# A nanobody against RadA

The target is the bacterial DNA repair protein RadA, possibly a single domain of it: MLSSSEDIAISPRIAFSAEVGLSGEIRPVTRIEQRISEAEKMGFEEILISKYNLKGLDKSRYKAIRINAVSKVEEVFQHLFA

The starting binder is this nanobody, numbered sequentially along its chain: DVQLVESGGGLVQPGGSLRLSCAASGRTFSRLIMGWFRQAPGKEREFVVAIDKDGEPFDAVSLEGRFTISRDNAKNTVYLQINSLRPEDTAVYYCASLRSSTNTVSIQDREWDYWGQGTLVTVSS

Structure prediction before any mutation:
């Protein structure tokens, strides 16, 4: 599931599911709810997603995983080292 | 600590507009991610929109661009402009803040640090 170019384990506890543009912008991916569900099943504590994947996302389905939105790649790095 | 006070709620007609305000007290407003949640009768509180420390909006696109967030750091205030109001927008609107070392925005209300008491928006003819 996290073997696609758009899904990355950025640490043992944190998944990342988005596309990164040439200027570092974070782009949405299809089927975001499936990707979040898979990350939760794999035991990740947190997933970072594009702010553009927030449309219609039903947060009540995800009790164990924290869902955080980002808009640019610098925010991902800041999150990892914070 | 941060105290948040919402204002601007009220009764509006469908198709109308309303501007909500959230005044923040405390020493660190510019370090806060600010956001709005809402709770309609019989529903769980849901994320509406947030604005990060750099003014970047994070919104639930399912709201079809009808909700616009902005912030004024000089006045320690965040605003929510609601346009093209519909009966399903009837809810208590809550201002919230998240103190974060990064600009990551949680959509889950349990992750937010400070909350206002809410302001009621009623949309009816």

All structures and binding outcomes here are computed predictions, and none has been measured in an experiment.

## CDR3 beside the target's Arg66

The first mutant has aspartate in place of Glu111, a CDR3 residue lying against Arg66 on a strand of the target. Predicted affinity is essentially unchanged, and the starting design remains the incumbent. Aspartate still reaches Arg66, while a few other CDR3 contacts rearrange. Shortening the side chain while keeping its charge seems to matter little.

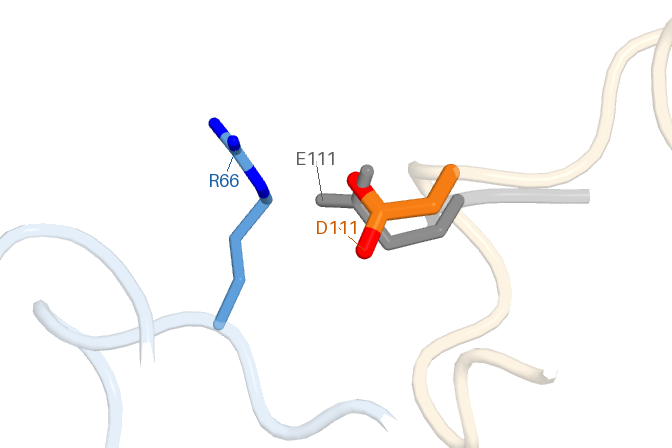
Aspartate in place of binder Glu111 near target Arg66, with the old side chain gray, the new one orange and target residues blue. Only one of the repeated predictions is pictured each time, with dashes for its possible hydrogen bonds; only those that persist from model to model count as bonds in the text.

## CDR2 and the surface around the target's Lys51

In CDR2, Glu56 forms a salt bridge with Lys51 on a target helix. Tryptophan in place of Glu56 makes a far poorer predicted binder. The mutant cannot be placed reliably on the target, so its contacts are unknown. Losing the charge pair, adding a bulky ring, or both could be responsible.

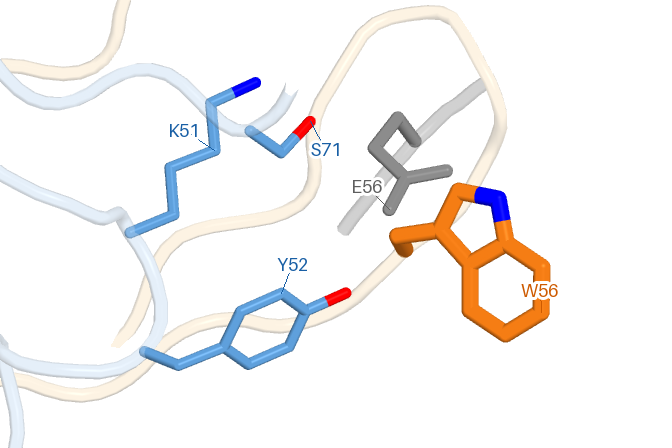
Tryptophan in place of binder Glu56, with target Lys51, Tyr52 and Ser71.

The binder's Phe58 rests against the target's Lys51, Ala69 and Val70. Asparagine in place of Phe58 is predicted to impair binding, and no dependable binding mode emerges. A small polar amide is probably a weak substitute for a ring that covers nonpolar surface, which can include the hydrocarbon stem of a lysine.

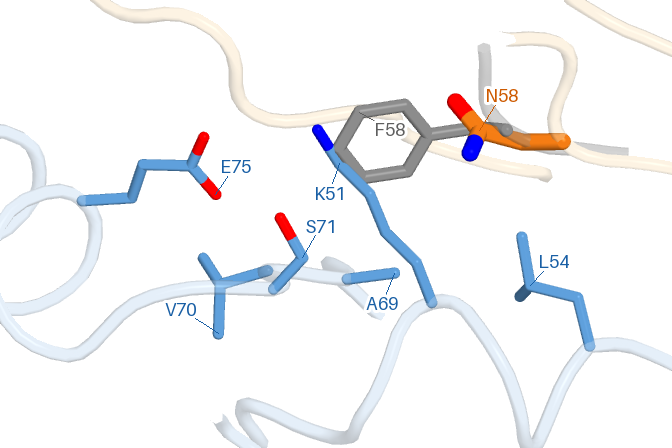
Asparagine in place of binder Phe58, with target Lys51, Ala69, Val70 and their neighbors.

Next comes histidine in place of Asp59, a CDR2 residue that only grazes the target's Lys51 and Leu54. Predicted affinity falls sharply, and the binder's placement becomes uncertain. So light a contact does not explain the loss. The aspartate may support the loop's shape or complement the lysine-rich surface nearby.

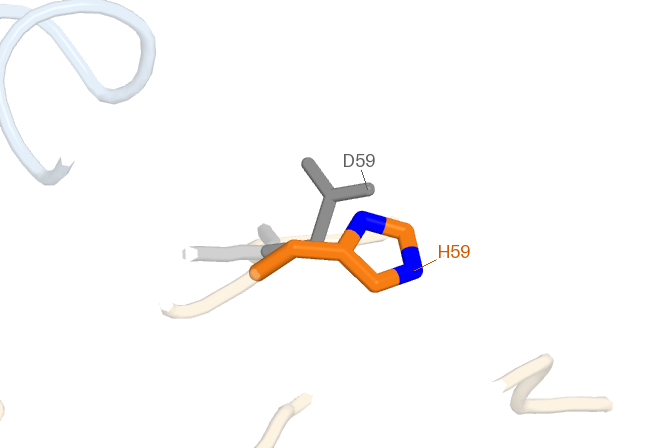
Histidine in place of binder Asp59, with no target residue close enough to be drawn.

Asp52 of CDR2 sits near the target's Glu75, bringing like charges together. Tyrosine in place of Asp52 is predicted to be severely damaging, with no trustworthy arrangement of the complex. Any relief from repulsion is apparently outweighed, perhaps because the ring does not fit or because the loop depends on the aspartate.

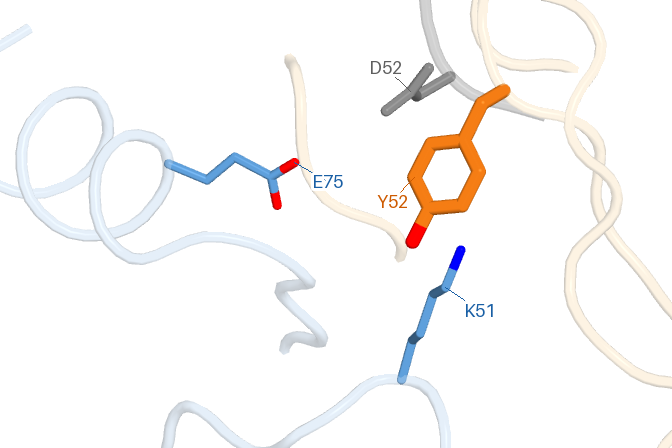
Tyrosine in place of binder Asp52, with target Lys51 and Glu75.

One mutant combines tyrosine in place of Phe58, the ring against target Lys51, Ala69 and Val70, with glutamate in place of Asp109, the CDR3 salt-bridge partner of target Lys59. The pair is predicted to be tolerated, without displacing the incumbent. Tyr58 lies against the target's Lys51, Tyr52 and Leu54, and Glu109 has no lasting contact. Target Lys51 trades its salt bridge with binder Glu56 for one with binder Asp52. Neither original salt bridge looks indispensable, although gains may be masking losses.

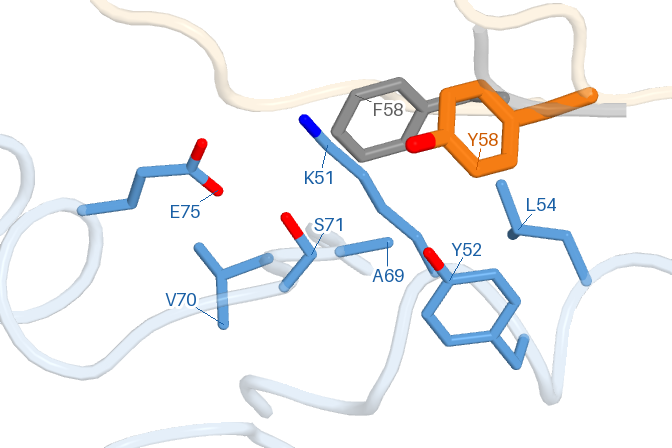
Tyrosine in place of binder Phe58, with target Lys51, Tyr52, Leu54, Ala69 and Val70 among the residues drawn.

Leucine in place of Phe58 puts a branched aliphatic group where the ring meets target Lys51, Ala69 and Val70. This mutant is a much poorer predicted binder and has no reliable docking geometry. Hydrophobicity alone thus seems insufficient. The results with asparagine, tyrosine and leucine together suggest a need for a broad, flat ring.

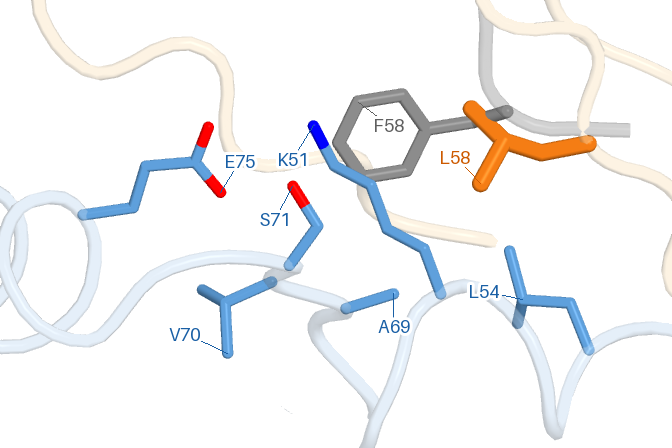
Leucine in place of binder Phe58, with target Lys51, Ala69, Val70 and their neighbors.

## CDR3 along the target strand

Back in CDR3, a mutant has phenylalanine in place of Glu111, the neighbor of target Arg66. Predicted affinity rises, and this mutant becomes the incumbent. Phe111 also lies against Arg66. Elsewhere, binder Thr104 gains a contact with target Asn68, while binder Thr102 and Asn103 lose contacts with target His79 and Glu75. Those same changes accompany the aspartate swap, so they are unlikely to explain the gain. A ring can lie along an arginine and interact with its positive charge, though simply removing the acid may also help.

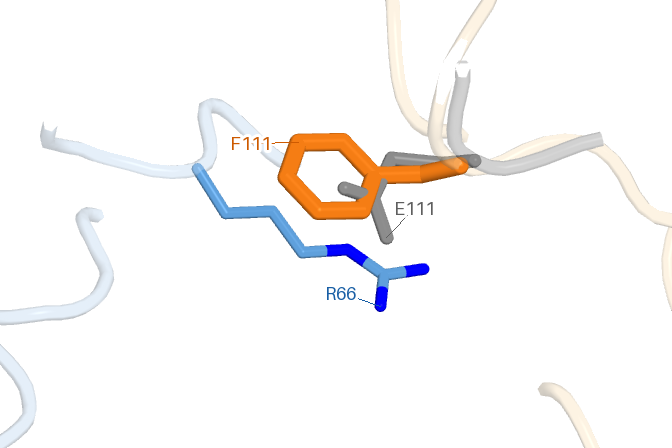
Phenylalanine in place of binder Glu111, beside target Arg66.

The next mutant has valine in place of Thr104, which touches target Asn68, Val70 and His79, and proline in place of Ser106, which brushes target Arg66, Ile67 and Asn68. Together they are predicted to improve binding, and both join Phe111 in the incumbent. Val104 keeps the threonine's partners and adds target Glu75, while Pro106 makes only light contact. The binder's Phe47 now meets target Lys59, and its Arg45 loses a hydrogen bond there. Valine may suit a partly nonpolar site and proline may stiffen the loop, but their contributions cannot be separated.

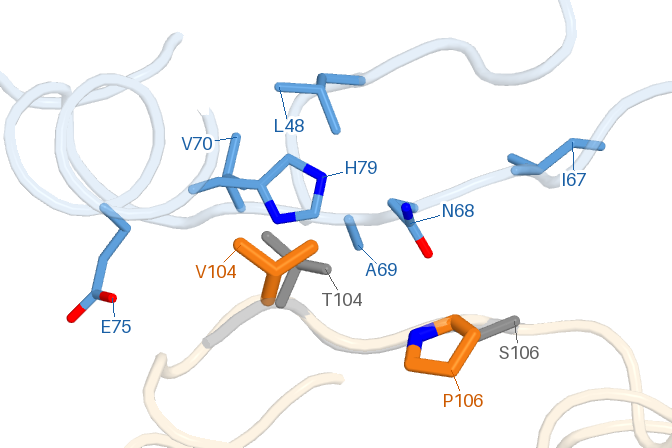
Valine in place of binder Thr104 and proline in place of Ser106, with target Ile67, Asn68, Val70, Glu75 and His79 among the residues drawn.

Tyrosine in place of Phe111 adds a hydroxyl to the ring beside target Arg66. Predicted affinity holds level, so the incumbent keeps phenylalanine. The arginine contact persists, and binder Phe47 loses touch with target Lys59. The hydroxyl appears to add nothing useful.

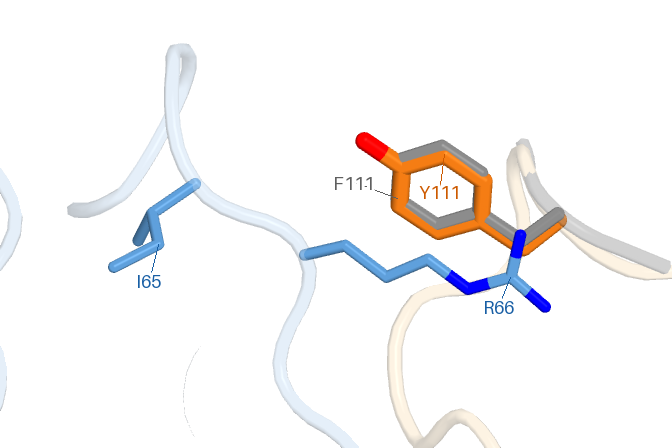
Tyrosine in place of binder Phe111, with target Ile65 and Arg66.

Ile107 of CDR3 nestles against the target's Leu54, Lys59 and Ile67, and its backbone hydrogen-bonds to that of Ile67. With arginine in place of Ile107, predicted affinity falls steeply. No convincing complex is found. A long, charged side chain is probably ill suited to a greasy site bordered by a lysine.

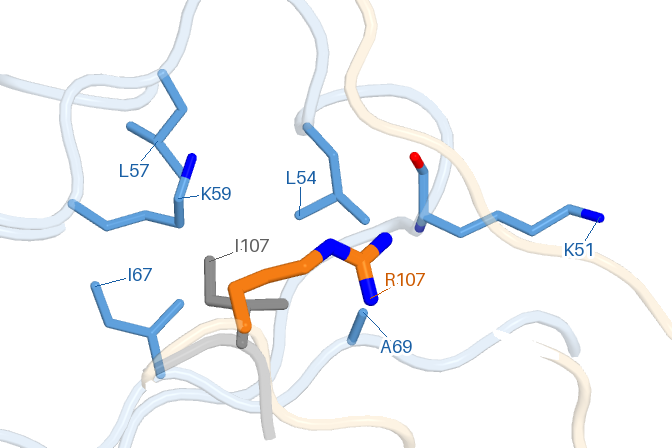
Arginine in place of binder Ile107, laid onto the earlier design's pose, with target Leu54, Lys59, Ile67 and their neighbors.

Tryptophan in place of Phe111 presents a larger ring to target Arg66. The swap is predicted to be tolerated but brings no advantage, and the incumbent stands. Trp111 keeps the arginine contact, while binder Ala60 loses its contact with target Leu54. Ring size seems unimportant here.

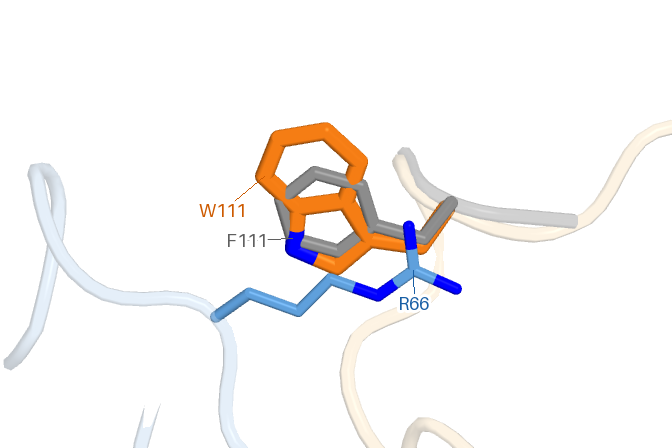
Tryptophan in place of binder Phe111, beside target Arg66.

Another mutant pairs leucine in place of Ile107, at target Leu54, Lys59 and Ile67, with glutamine in place of Phe111, at target Arg66. It is about as good a predicted binder as the incumbent, which is retained. Leu107 preserves the isoleucine's contacts and backbone hydrogen bond, and also reaches target Ile49 and Ala69. Gln111 lies against Arg66 and hydrogen-bonds to target Asn68. Unless one swap is compensating for the other, position 107 accepts another aliphatic residue and position 111 does not strictly need a ring.

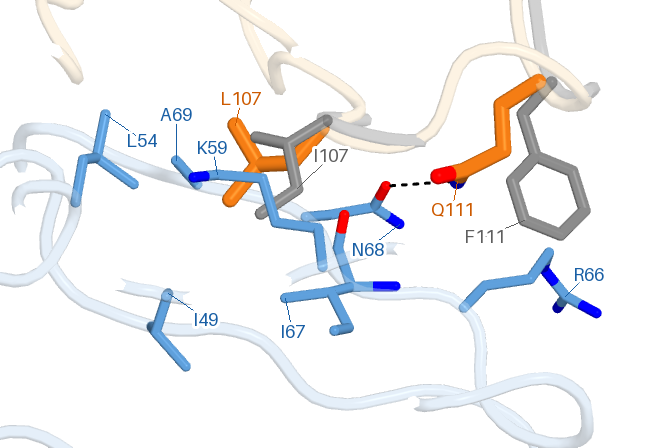
Leucine in place of binder Ile107 and glutamine in place of Phe111, with target Ile49, Leu54, Lys59 and Arg66 to Ala69.

## Binder positions 58 and 106

Tyrosine in place of Phe58 now appears alone, at the CDR2 contact with target Lys51, Ala69 and Val70. Predicted affinity scarcely moves, and the swap is not carried forward. Tyr58 keeps those partners and adds hydrogen bonds to target Ser71 and Glu75. New hydrogen bonds need not bring a net gain, since polar groups must give up water to form them. The shared ring is probably what matters.

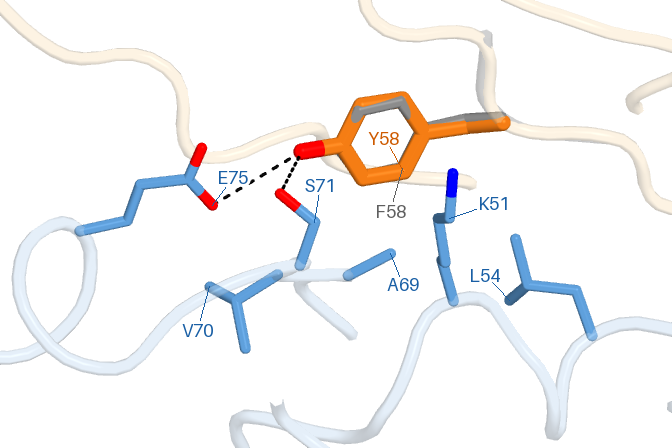
Tyrosine in place of binder Phe58, with target Lys51, Ala69, Val70, Ser71 and Glu75 among the residues drawn.

Leucine in place of Phe58, at that same patch, is combined with glycine in place of Pro106, which lightly touches target Ile67 and Asn68. The combination is predicted to impair binding greatly. Leu58 touches target Lys51 and Ala69 but misses Val70, and binder Glu56 loses its salt bridge to Lys51. Gly106 makes a backbone hydrogen bond to target Asn68. Leucine alone is highly damaging in the starting design's prediction and could account for this result, so the cost of a flexible glycine remains unknown.

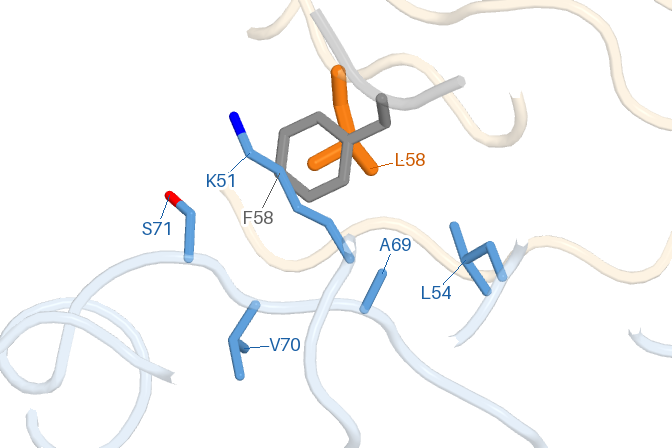
Leucine in place of binder Phe58, with target Lys51, Leu54, Ala69, Val70 and Ser71.

## CDR3 from the target's Glu75 to its Ile65

The binder's Asn103 touches and hydrogen-bonds to Glu75 on a target helix. Its Gln108 lies against target Lys59 and Ile67 and hydrogen-bonds to the backbone of target Tyr62, Ile65 and Ile67. A mutant with tyrosine in place of Asn103 and tryptophan in place of Gln108 is a far poorer predicted binder. The nanobody shifts on the target, leaving Tyr103 without a stable partner and Trp108 just skimming target Ala64. Binder Ile107 also loses target Leu54. Large rings probably cannot reproduce these close polar contacts, though either swap could be the main cause.

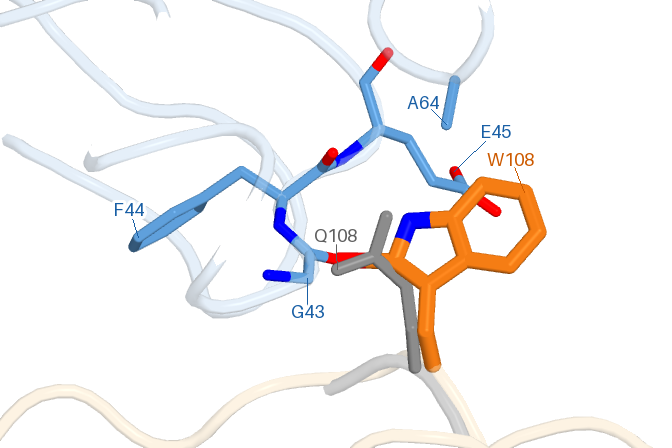
Tryptophan in place of binder Gln108, with the old binder laid onto the new pose and target Gly43, Phe44, Glu45 and Ala64 drawn.

Serine in place of Asn103 shortens the side chain that hydrogen-bonds to target Glu75. This swap is predicted to be advantageous and enters the incumbent. Ser103 hydrogen-bonds to the backbone of target Glu75 and His79 and sits against Glu75 and Gln78. In CDR2, Asp54 gains a salt bridge with target Lys72 and Phe58 reaches target Ser71, while Pro106 of CDR3 settles against target Arg66. A small hydroxyl side chain may let the loop approach the helix more closely, seating the rest of the binder better.

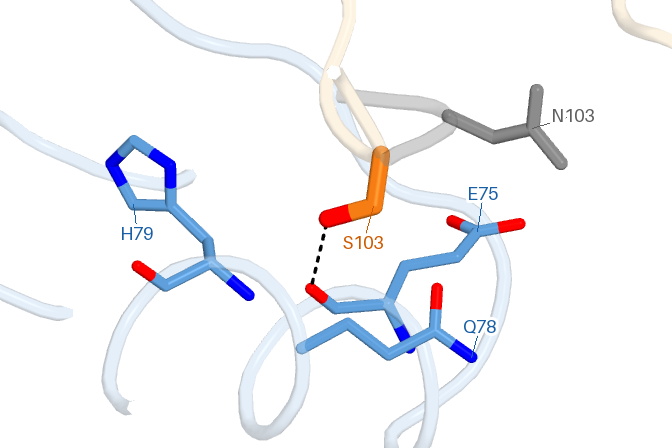
Serine in place of binder Asn103, with target Glu75, Gln78 and His79.

The binder's Val104 fits against target Asn68, Val70 and His79. Leucine in place of Val104 is predicted to be very damaging. Leu104 retains those partners and adds target Glu75, but neighboring Ser103 loses its hydrogen bond to the Glu75 backbone and its contact with Gln78. The salt bridge from binder Asp54 to target Lys72 also disappears. The site seems sized for a short, beta-branched residue such as valine or threonine, and leucine may push the loop out of position.

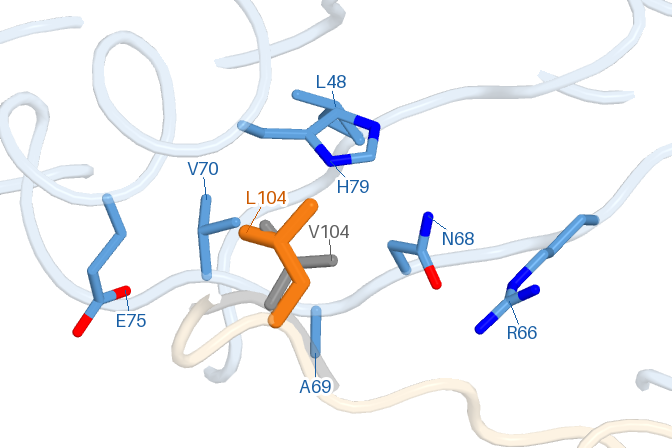
Leucine in place of binder Val104, with target Asn68, Val70, Glu75, His79 and their neighbors.

With threonine in place of Pro106, which now rests against target Arg66, predicted affinity falls, and the incumbent keeps proline. Thr106 maintains that contact and adds a hydrogen bond to the backbone of target Ile67. However, the binder's Asp54, Phe58 and Ser103 lose, respectively, the salt bridge to target Lys72, the contact with Ser71 and the hydrogen bond to the Glu75 backbone. Proline's value probably lies in holding a loop shape that supports contacts elsewhere.

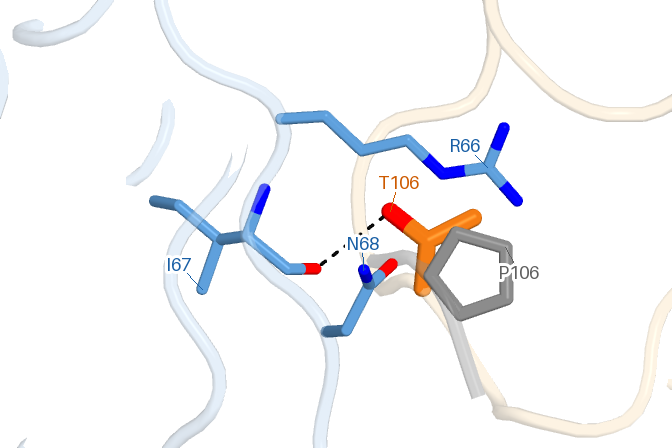
Threonine in place of binder Pro106, with target Arg66, Ile67 and Asn68.

## The whole interface

The best design overall carries Ser103, Val104, Pro106 and Phe111, all in CDR3. It is a far better predicted binder than the starting nanobody, and its interface is modelled with confidence.

Its sequence is: DVQLVESGGGLVQPGGSLRLSCAASGRTFSRLIMGWFRQAPGKEREFVVAIDKDGEPFDAVSLEGRFTISRDNAKNTVYLQINSLRPEDTAVYYCASLRSSTSVVPIQDRFWDYWGQGTLVTVSS

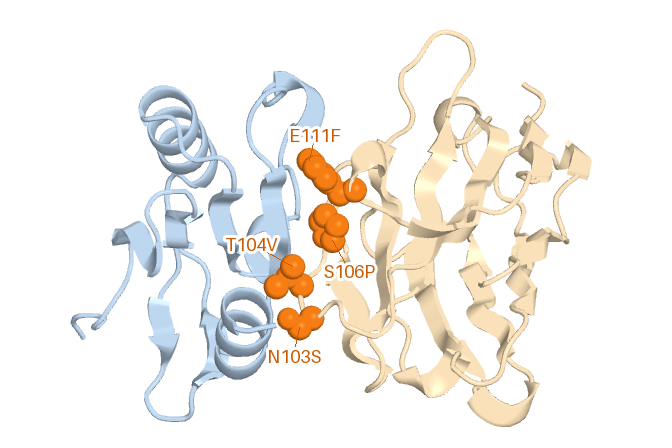
The final complex, with the target pale blue, the binder pale orange and the side chains that differ from the start shown as orange spheres.

The predictions favor a CDR3 that runs along the target strand from Arg66 to Val70, with binder Val105 and Ile107 making backbone hydrogen bonds to target Ala69 and Ile67. Within that loop they favor a small polar serine at 103, a compact valine at 104, a rigid proline at 106 and an aliphatic residue at 107. Glutamine is worth keeping at 108, where it bonds to the target backbone. At 111, beside target Arg66, an aromatic residue outperforms an acid, and glutamine may serve as well.

In CDR2, the predictions favor phenylalanine or tyrosine at 58, over the target's Lys51, Ala69 and Val70. Binder Glu56 and Asp54 complement target Lys51 and Lys72, and the aspartates at binder positions 52 and 59 appear worth retaining despite their unpromising contacts.

The predictions argue against losing the ring at binder position 58, lengthening 104 to leucine, placing threonine at 106 or putting arginine at 107. They also disfavor the rings tried at 52, 56 and 59, and large rings at 103 and 108 together. Across this interface, a side chain's fit and its effect on the loop appear to count for more than an added hydrogen bond.